# Side-chain replacements in a nanobody against a Bacillus YolD-like protein

The surface that the nanobody covers on its target, a YolD-like family protein from Bacillus, centres on a helix bearing glutamates, alanines and larger hydrophobic residues. A neighbouring strand, nearby loops and a leucine from another helix complete the site.

Target sequence: MLPEHVARLNPIIDEQQAEEFEAAIAYAMSVNKPLIFSIYESGVVNQLKGFTQYINYEKKMLHIKELSDDIHFVLLDDIVGVSYD

Starting nanobody: EVQLQASGGGLVQAGGSLRLSCAASRSIFGILAMGWYRQAPGKQRELVASIDVMGSTNYPDSVKGRFAISRDNAENTVYLQMNSLKPEDTAVYYCNTEGLFTNDFWGQGTQVTVSS

Modelled complex:
Amino acid sequence: MLPEHVARLNPIIDEQQAEEFEAAIAYAMSVNKPLIFSIYESGVVNQLKGFTQYINYEKKMLHIKELSDDIHFVLLDDIVGVSYD
Amino acid sequence: EVQLQASGGGLVQAGGSLRLSCAASRSIFGILAMGWYRQAPGKQRELVASIDVMGSTNYPDSVKGRFAISRDNAENTVYLQMNSLKPEDTAVYYCNTEGLFTNDFWGQGTQVTVSS
């Protein structure tokens, strides 16, 4: 756990957010549309726009393809936001 | 949160067929994956069929070619068609939802008994 005074704490997503993120991913995958993911990494939140191509349930990881065709592997624990484009 | 109700079990002769239904208490449109599991007395619960939001299915070799899972979002129901049933298919069958950020939810089971 990071010190309160020095670093940003990891956001805790609540049950409602979990349901909303999951529904958005399910919908976007079913209609092949991109999402904007907010990813917390090393104290910083960055946005990634892309298509969810595969869900690795064992590793708890998404394979997200950008419009540039670059593939990103993103852990579920790092996702703090999901929104439509 | 979703409540699941499995039904359609019963007694059937070997070689026969059954269709199980799993009705959800709310829309399944936002549920990424649903599945069927079975558990015989003294054995661990095992996956029998799964289907994701894209319609992709998965089956273990023990049932592949005999069982078919399908998903009806309009009816909020997942089905398991079981053909060419064998006595070793005898078990309590459970349906579930498989979440990413959310918990898995399990329905009450339905008994399937296949007599020789």

Residues are numbered sequentially along each chain, without an antibody numbering scheme. All structures and binding outcomes here are computational predictions, and none comes from an experiment. Each variant is made from, and compared with, the baseline, which is the best design up to that point.

## F29Y and G99D

The binder's Phe29, in CDR1, rests against target Tyr27, while Gly99, in CDR3, grazes target Glu22 and Tyr57. With F29Y and G99D, the nanobody is expected to be a much weaker binder. No reliable pose emerges. An aspartate near Glu22 could be repelled, but the two replacements cannot be judged separately.

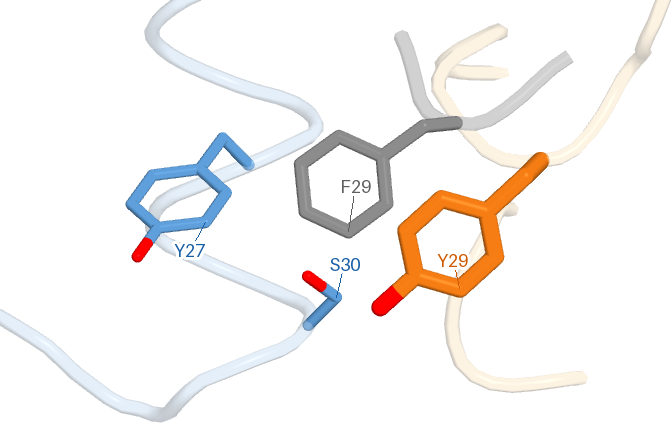
F29Y beside target Tyr27 and Ser30, with the old side chain in gray, the new one in orange and target residues in blue. In every panel, a dashed line is a polar contact in that particular model; only those that persist from model to model count as bonds in the text.

## G30S

Gly30 of CDR1 lies at the edge of contact with target Glu22, Ala23 and Ala26. G30S is expected to give a much weaker binder. The complex cannot be placed with confidence, so contacts offer no explanation; this version of the loop may depend on glycine's flexibility.

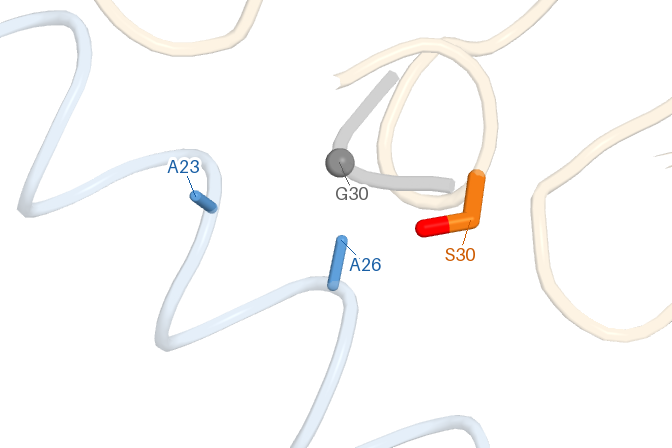
G30S overlaid on the baseline pose, near target Ala23 and Ala26.

## F29W and M54I

These replacements alter the binder's Phe29, against target Tyr27, and Met54 of CDR2, against target Met29. Predicted binding is about the same, and the baseline stands. Trp29 only brushes target Ala26, while Ile54 keeps the Met29 contact, suggesting that aromatic packing on Tyr27 is dispensable.

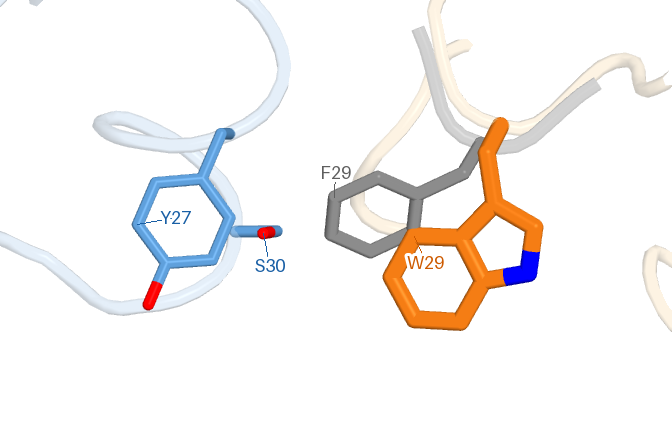
F29W with target Tyr27 and Ser30.

## G99N and L100R

In CDR3, Gly99 makes little contact, but Leu100 nestles against target Ile55, Tyr57 and Leu76, and its backbone hydrogen-bonds to Glu22. The G99N and L100R variant is expected to be a far weaker binder. It has no dependable pose, perhaps because a charge enters a hydrophobic patch or because the loop needs its glycine.

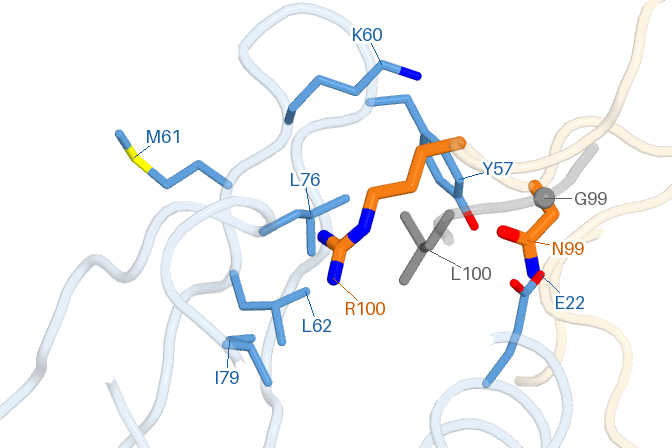
G99N and L100R overlaid on the baseline pose, among target Glu22, Tyr57, Lys60 and Leu76.

## F101Y

F101Y adds a hydroxyl to the CDR3 ring enclosed by target Ile13, Ala18, Phe21, Glu22, Ile25, Leu76 and Ile79. A weaker binder is expected. Tyr101 gains a hydrogen bond to the Leu76 backbone but loses Ile25 and Ile79. The binder's Leu32 also leaves target Ile25, and its Thr102 leaves target Ala18. Accommodating the hydroxyl seems to cost more in packing than the bond returns.

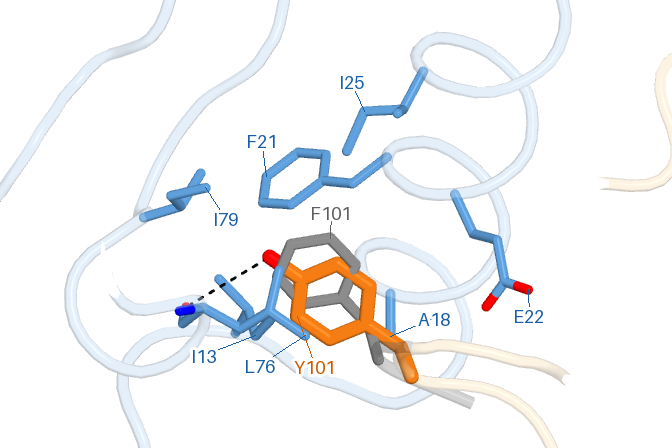
F101Y among target Ile13, Phe21, Ile25, Leu76 and Ile79.

## A33K

Ala33 of CDR1 scarcely reaches target Tyr57. The A33K variant is expected to be a stronger binder and becomes the baseline. Lys33 now lies against Tyr57, probably because its long hydrocarbon stem spans a gap that a methyl group cannot.

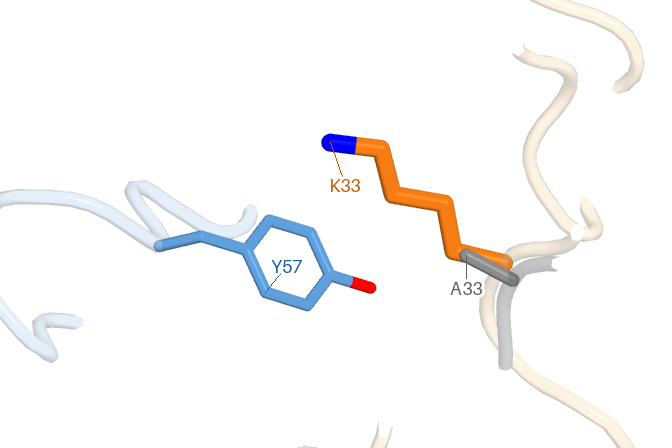
A33K beside target Tyr57.

## K33N and L100K

Both of these binder residues touch target Tyr57, and Leu100 also meets Glu22, Ile55 and Leu76. After K33N and L100K, a much weaker binder is expected, with no trustworthy pose. Shortening residue 33 may forfeit packing, and the parallel with L100R suggests that position 100 tolerates charge poorly, although neither variant isolates this.

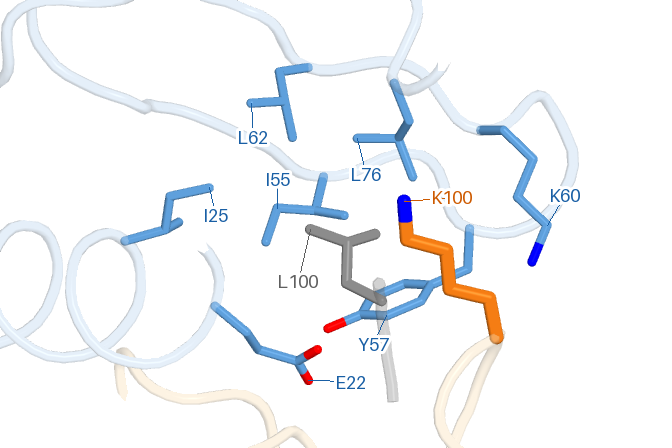
L100K overlaid on the baseline pose, near target Ile55, Tyr57, Lys60 and Leu76.

## F101V and T102H

The binder's Phe101 fills the hydrophobic pocket, while Thr102 touches target Ala18 and Glu19 and hydrogen-bonds to Glu22 through both backbone and side chain. F101V with T102H is expected to make a far weaker binder. The prediction settles on no clear arrangement. Valine plausibly underfills the pocket, and histidine may not reproduce threonine's side-chain bond.

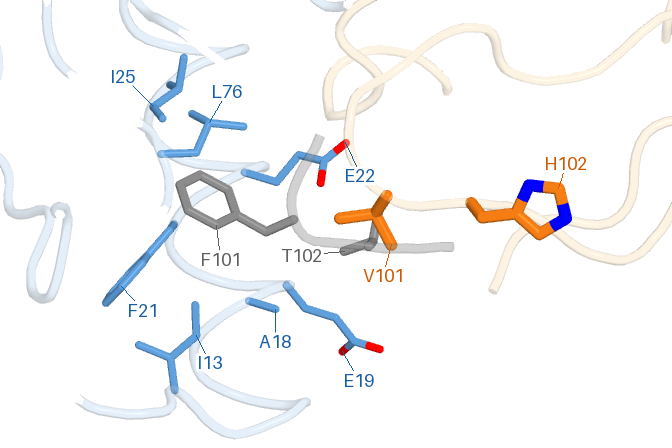
F101V and T102H overlaid on the baseline pose, with target Ala18, Glu19, Phe21 and Glu22.

## G30E and L32R

G30E and L32R put charges into CDR1, where Gly30 skims the helix and Leu32 contacts target Glu22, Ile25, Ala26 and Ile55. The result is expected to be a much weaker binder. Glu30 and Arg32 hardly touch the target, and binder Phe29 leaves Tyr27, though Ile31 gains target Ala26. Long charged side chains appear ill suited to this close, largely nonpolar contact.

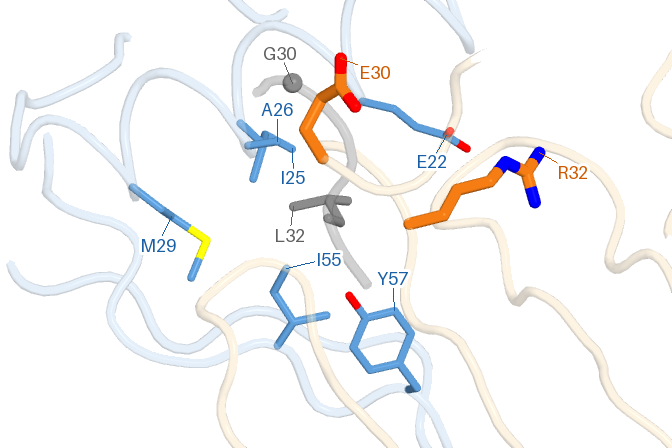
G30E and L32R facing target Glu22, Ile25, Ala26 and Ile55.

## V53A

V53A trims a CDR2 residue that sits on target Ala26 and Met29. The variant is expected to be a comparable binder and is not retained. The pose shifts: Ala53 grazes target Tyr57, and binder Ile31 settles on the helix as Phe29 and Leu32 lose contacts there. The new packing may offset the old.

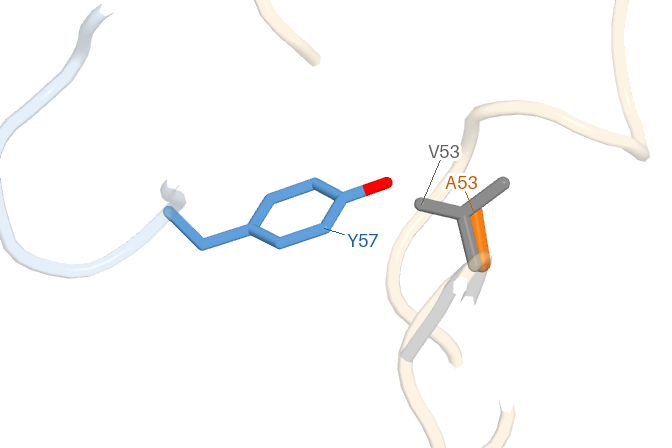
V53A near target Tyr57, with the earlier binder overlaid on the new pose.

## F29L and G30S

In the baseline, Phe29 leans on target Tyr27 and Gly30 lightly touches the helix. With F29L and G30S together, the nanobody is expected to be a stronger binder, and both are carried forward. Leu29 contacts target Tyr27 and Ser30, and its backbone hydrogen-bonds to the Tyr27 backbone and to that serine. The binder's own Ser30 meets target Ala23.

G30S alone is strongly unfavourable in the starting design, so its effect seems to depend on context. Leucine may let the loop settle in a way that accommodates serine, although Lys33 is also now present.

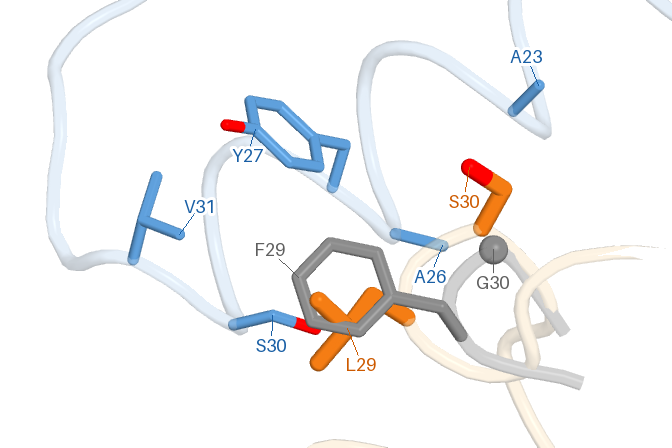
F29L and G30S along target Ala23, Ala26, Tyr27 and Ser30.

## I31V and L32P

The binder's Ile31 just reaches target Ala26, whereas Leu32 covers Glu22, Ile25, Ala26 and Ile55. I31V with L32P leaves expected binding essentially unchanged, and the baseline stays. Val31 remains marginal, and Pro32 retains only Glu22 and Ala26. Binder Leu29 loses target Ser30, but Leu100 picks up target Glu22 and Ile25, possibly in compensation.

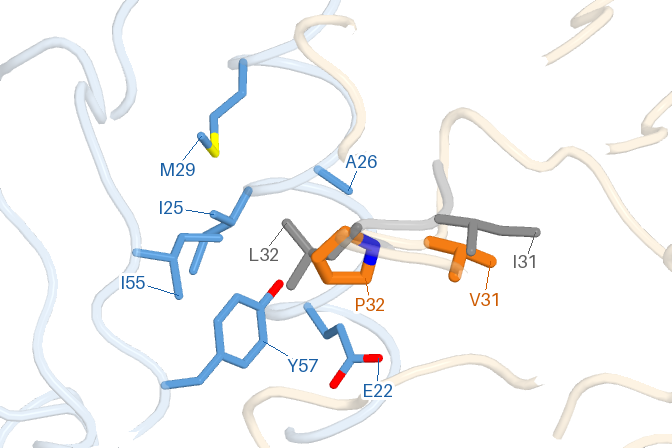
I31V and L32P with target Glu22, Ile25, Ala26 and Ile55.

## M54R and T102R

Arginines replace the binder's Met54, on target Met29, and Thr102, hydrogen-bonded to target Glu22. A binder of similar strength is expected, so the pair is not kept. Arg54 holds Met29 and bonds to the backbone of target Met29, Thr52 and Gln53, while binder Arg102 and Arg26 form salt bridges with target Glu19. These gains may be cancelled by the loss of threonine's side-chain bond and of Leu29's contacts with target Ser30.

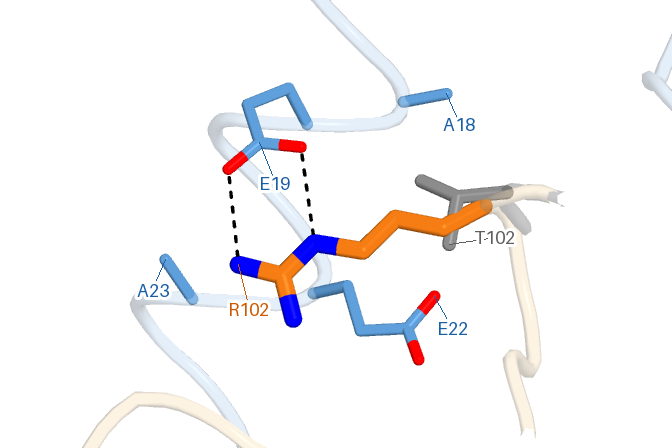
T102R beside target Ala18, Glu19 and Glu22.

## M54Y

M54Y puts an aromatic ring in place of the methionine that touches target Met29. Predicted binding holds level, and the baseline is unchanged. Tyr54 preserves that contact and hydrogen-bonds to the backbone of target Thr52, a bond that may do little more than replace one to water.

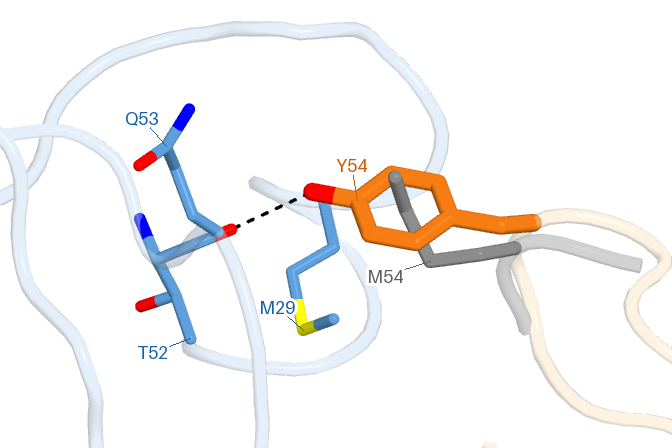
M54Y with target Met29, Thr52 and Gln53.

## M54D and T102R

Here Met54, on target Met29, becomes aspartate, and Thr102, on target Ala18, Glu19 and Glu22, again becomes arginine. This variant is expected to be a much weaker binder. In a shifted pose, Asp54 has no stable contact, Arg102 keeps only Ala18, and binder Leu29 loses target Tyr27. Only residue 54 differs from the double-arginine variant, which implicates aspartate. It is probably too short and polar to cover Met29, and it cannot donate hydrogen bonds to backbone carbonyls.

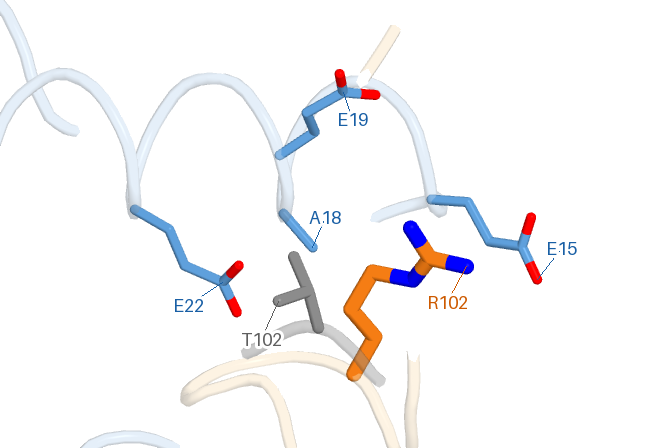
T102R near target Glu15, Ala18, Glu19 and Glu22.

## L32P and M54R

This pair replaces the binder's Leu32, which spans the helix and target Ile55, and Met54, on target Met29. The combination is expected to be a stronger binder and becomes the baseline. Pro32 sits on target Glu22 and Ala26, and Leu100 gains Glu22 and Ile25, although Leu29 loses target Ser30. Arg54 lies against Met29 and bonds to the backbone of Met29 and Thr52.

Each replacement appears earlier in a neutral pair. They may reinforce one another, or their previous partners may have masked a benefit.

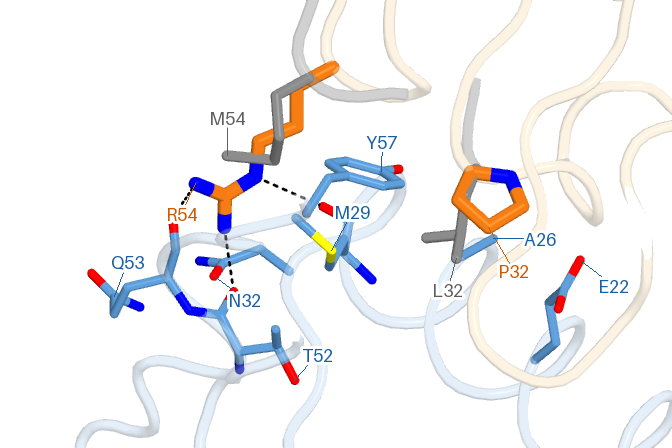
L32P and M54R with target Glu22, Ala26, Met29 and Thr52.

## E98K and N103P

In CDR3, Glu98 touches target Tyr57, while Asn103 has no persistent partner on the target. E98K and N103P are expected to yield a stronger binder, and both are kept. Lys98 still lies on Tyr57 and Pro103 makes no steady contact, so the contacts do not explain the gain. Lysine may better suit the acidic target, or proline may stiffen the loop.

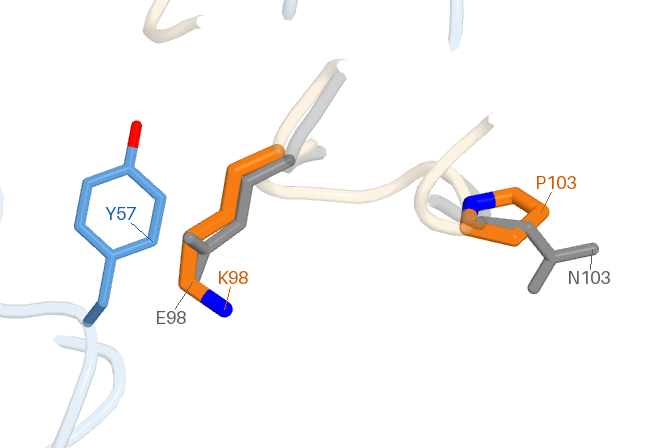
E98K and N103P with target Tyr57.

## The resulting design

The best design carries F29L, G30S, L32P, A33K, M54R, E98K and N103P. It is expected to be a much stronger binder than the starting nanobody, and its interface is predicted with confidence.

Final nanobody: EVQLQASGGGLVQAGGSLRLSCAASRSILSIPKMGWYRQAPGKQRELVASIDVRGSTNYPDSVKGRFAISRDNAENTVYLQMNSLKPEDTAVYYCNTKGLFTPDFWGQGTQVTVSS

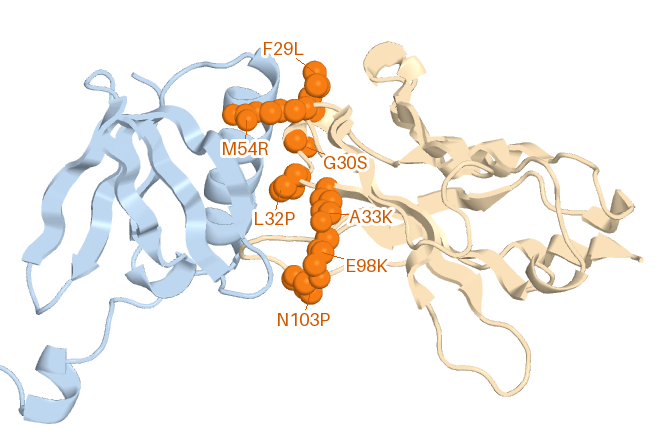
The final complex, with the target in pale blue, the binder in pale orange and side chains that differ from the start as orange spheres.

## What the target asks of a binder

The predictions favour a CDR3 core of Leu100, Phe101 and Thr102, whose backbones all hydrogen-bond to target Glu22. Leucine covers the patch around target Ile55 and Tyr57, phenylalanine fills the hydrophobic pocket, and threonine adds a side-chain bond, although arginine can be tolerated in its place.

Around this core, they favour lysines at binder positions 33 and 98 against target Tyr57, and Leu29, Ser30 and Pro32 along the helix. Position 54 suits a side chain large enough to cover target Met29, with arginine also reaching the target backbone. Of these replacements, only A33K shows a benefit on its own.

They disfavour tyrosine at 101, aspartate at 54, and Ser30 in the otherwise unchanged starting design. Paired replacements also argue, less directly, against charge at 100, charges at 30 and 32, a small residue at 101 and the loss of Gly99. Added hydrogen bonds or salt bridges do not reliably improve predicted binding, particularly when packing is lost in exchange.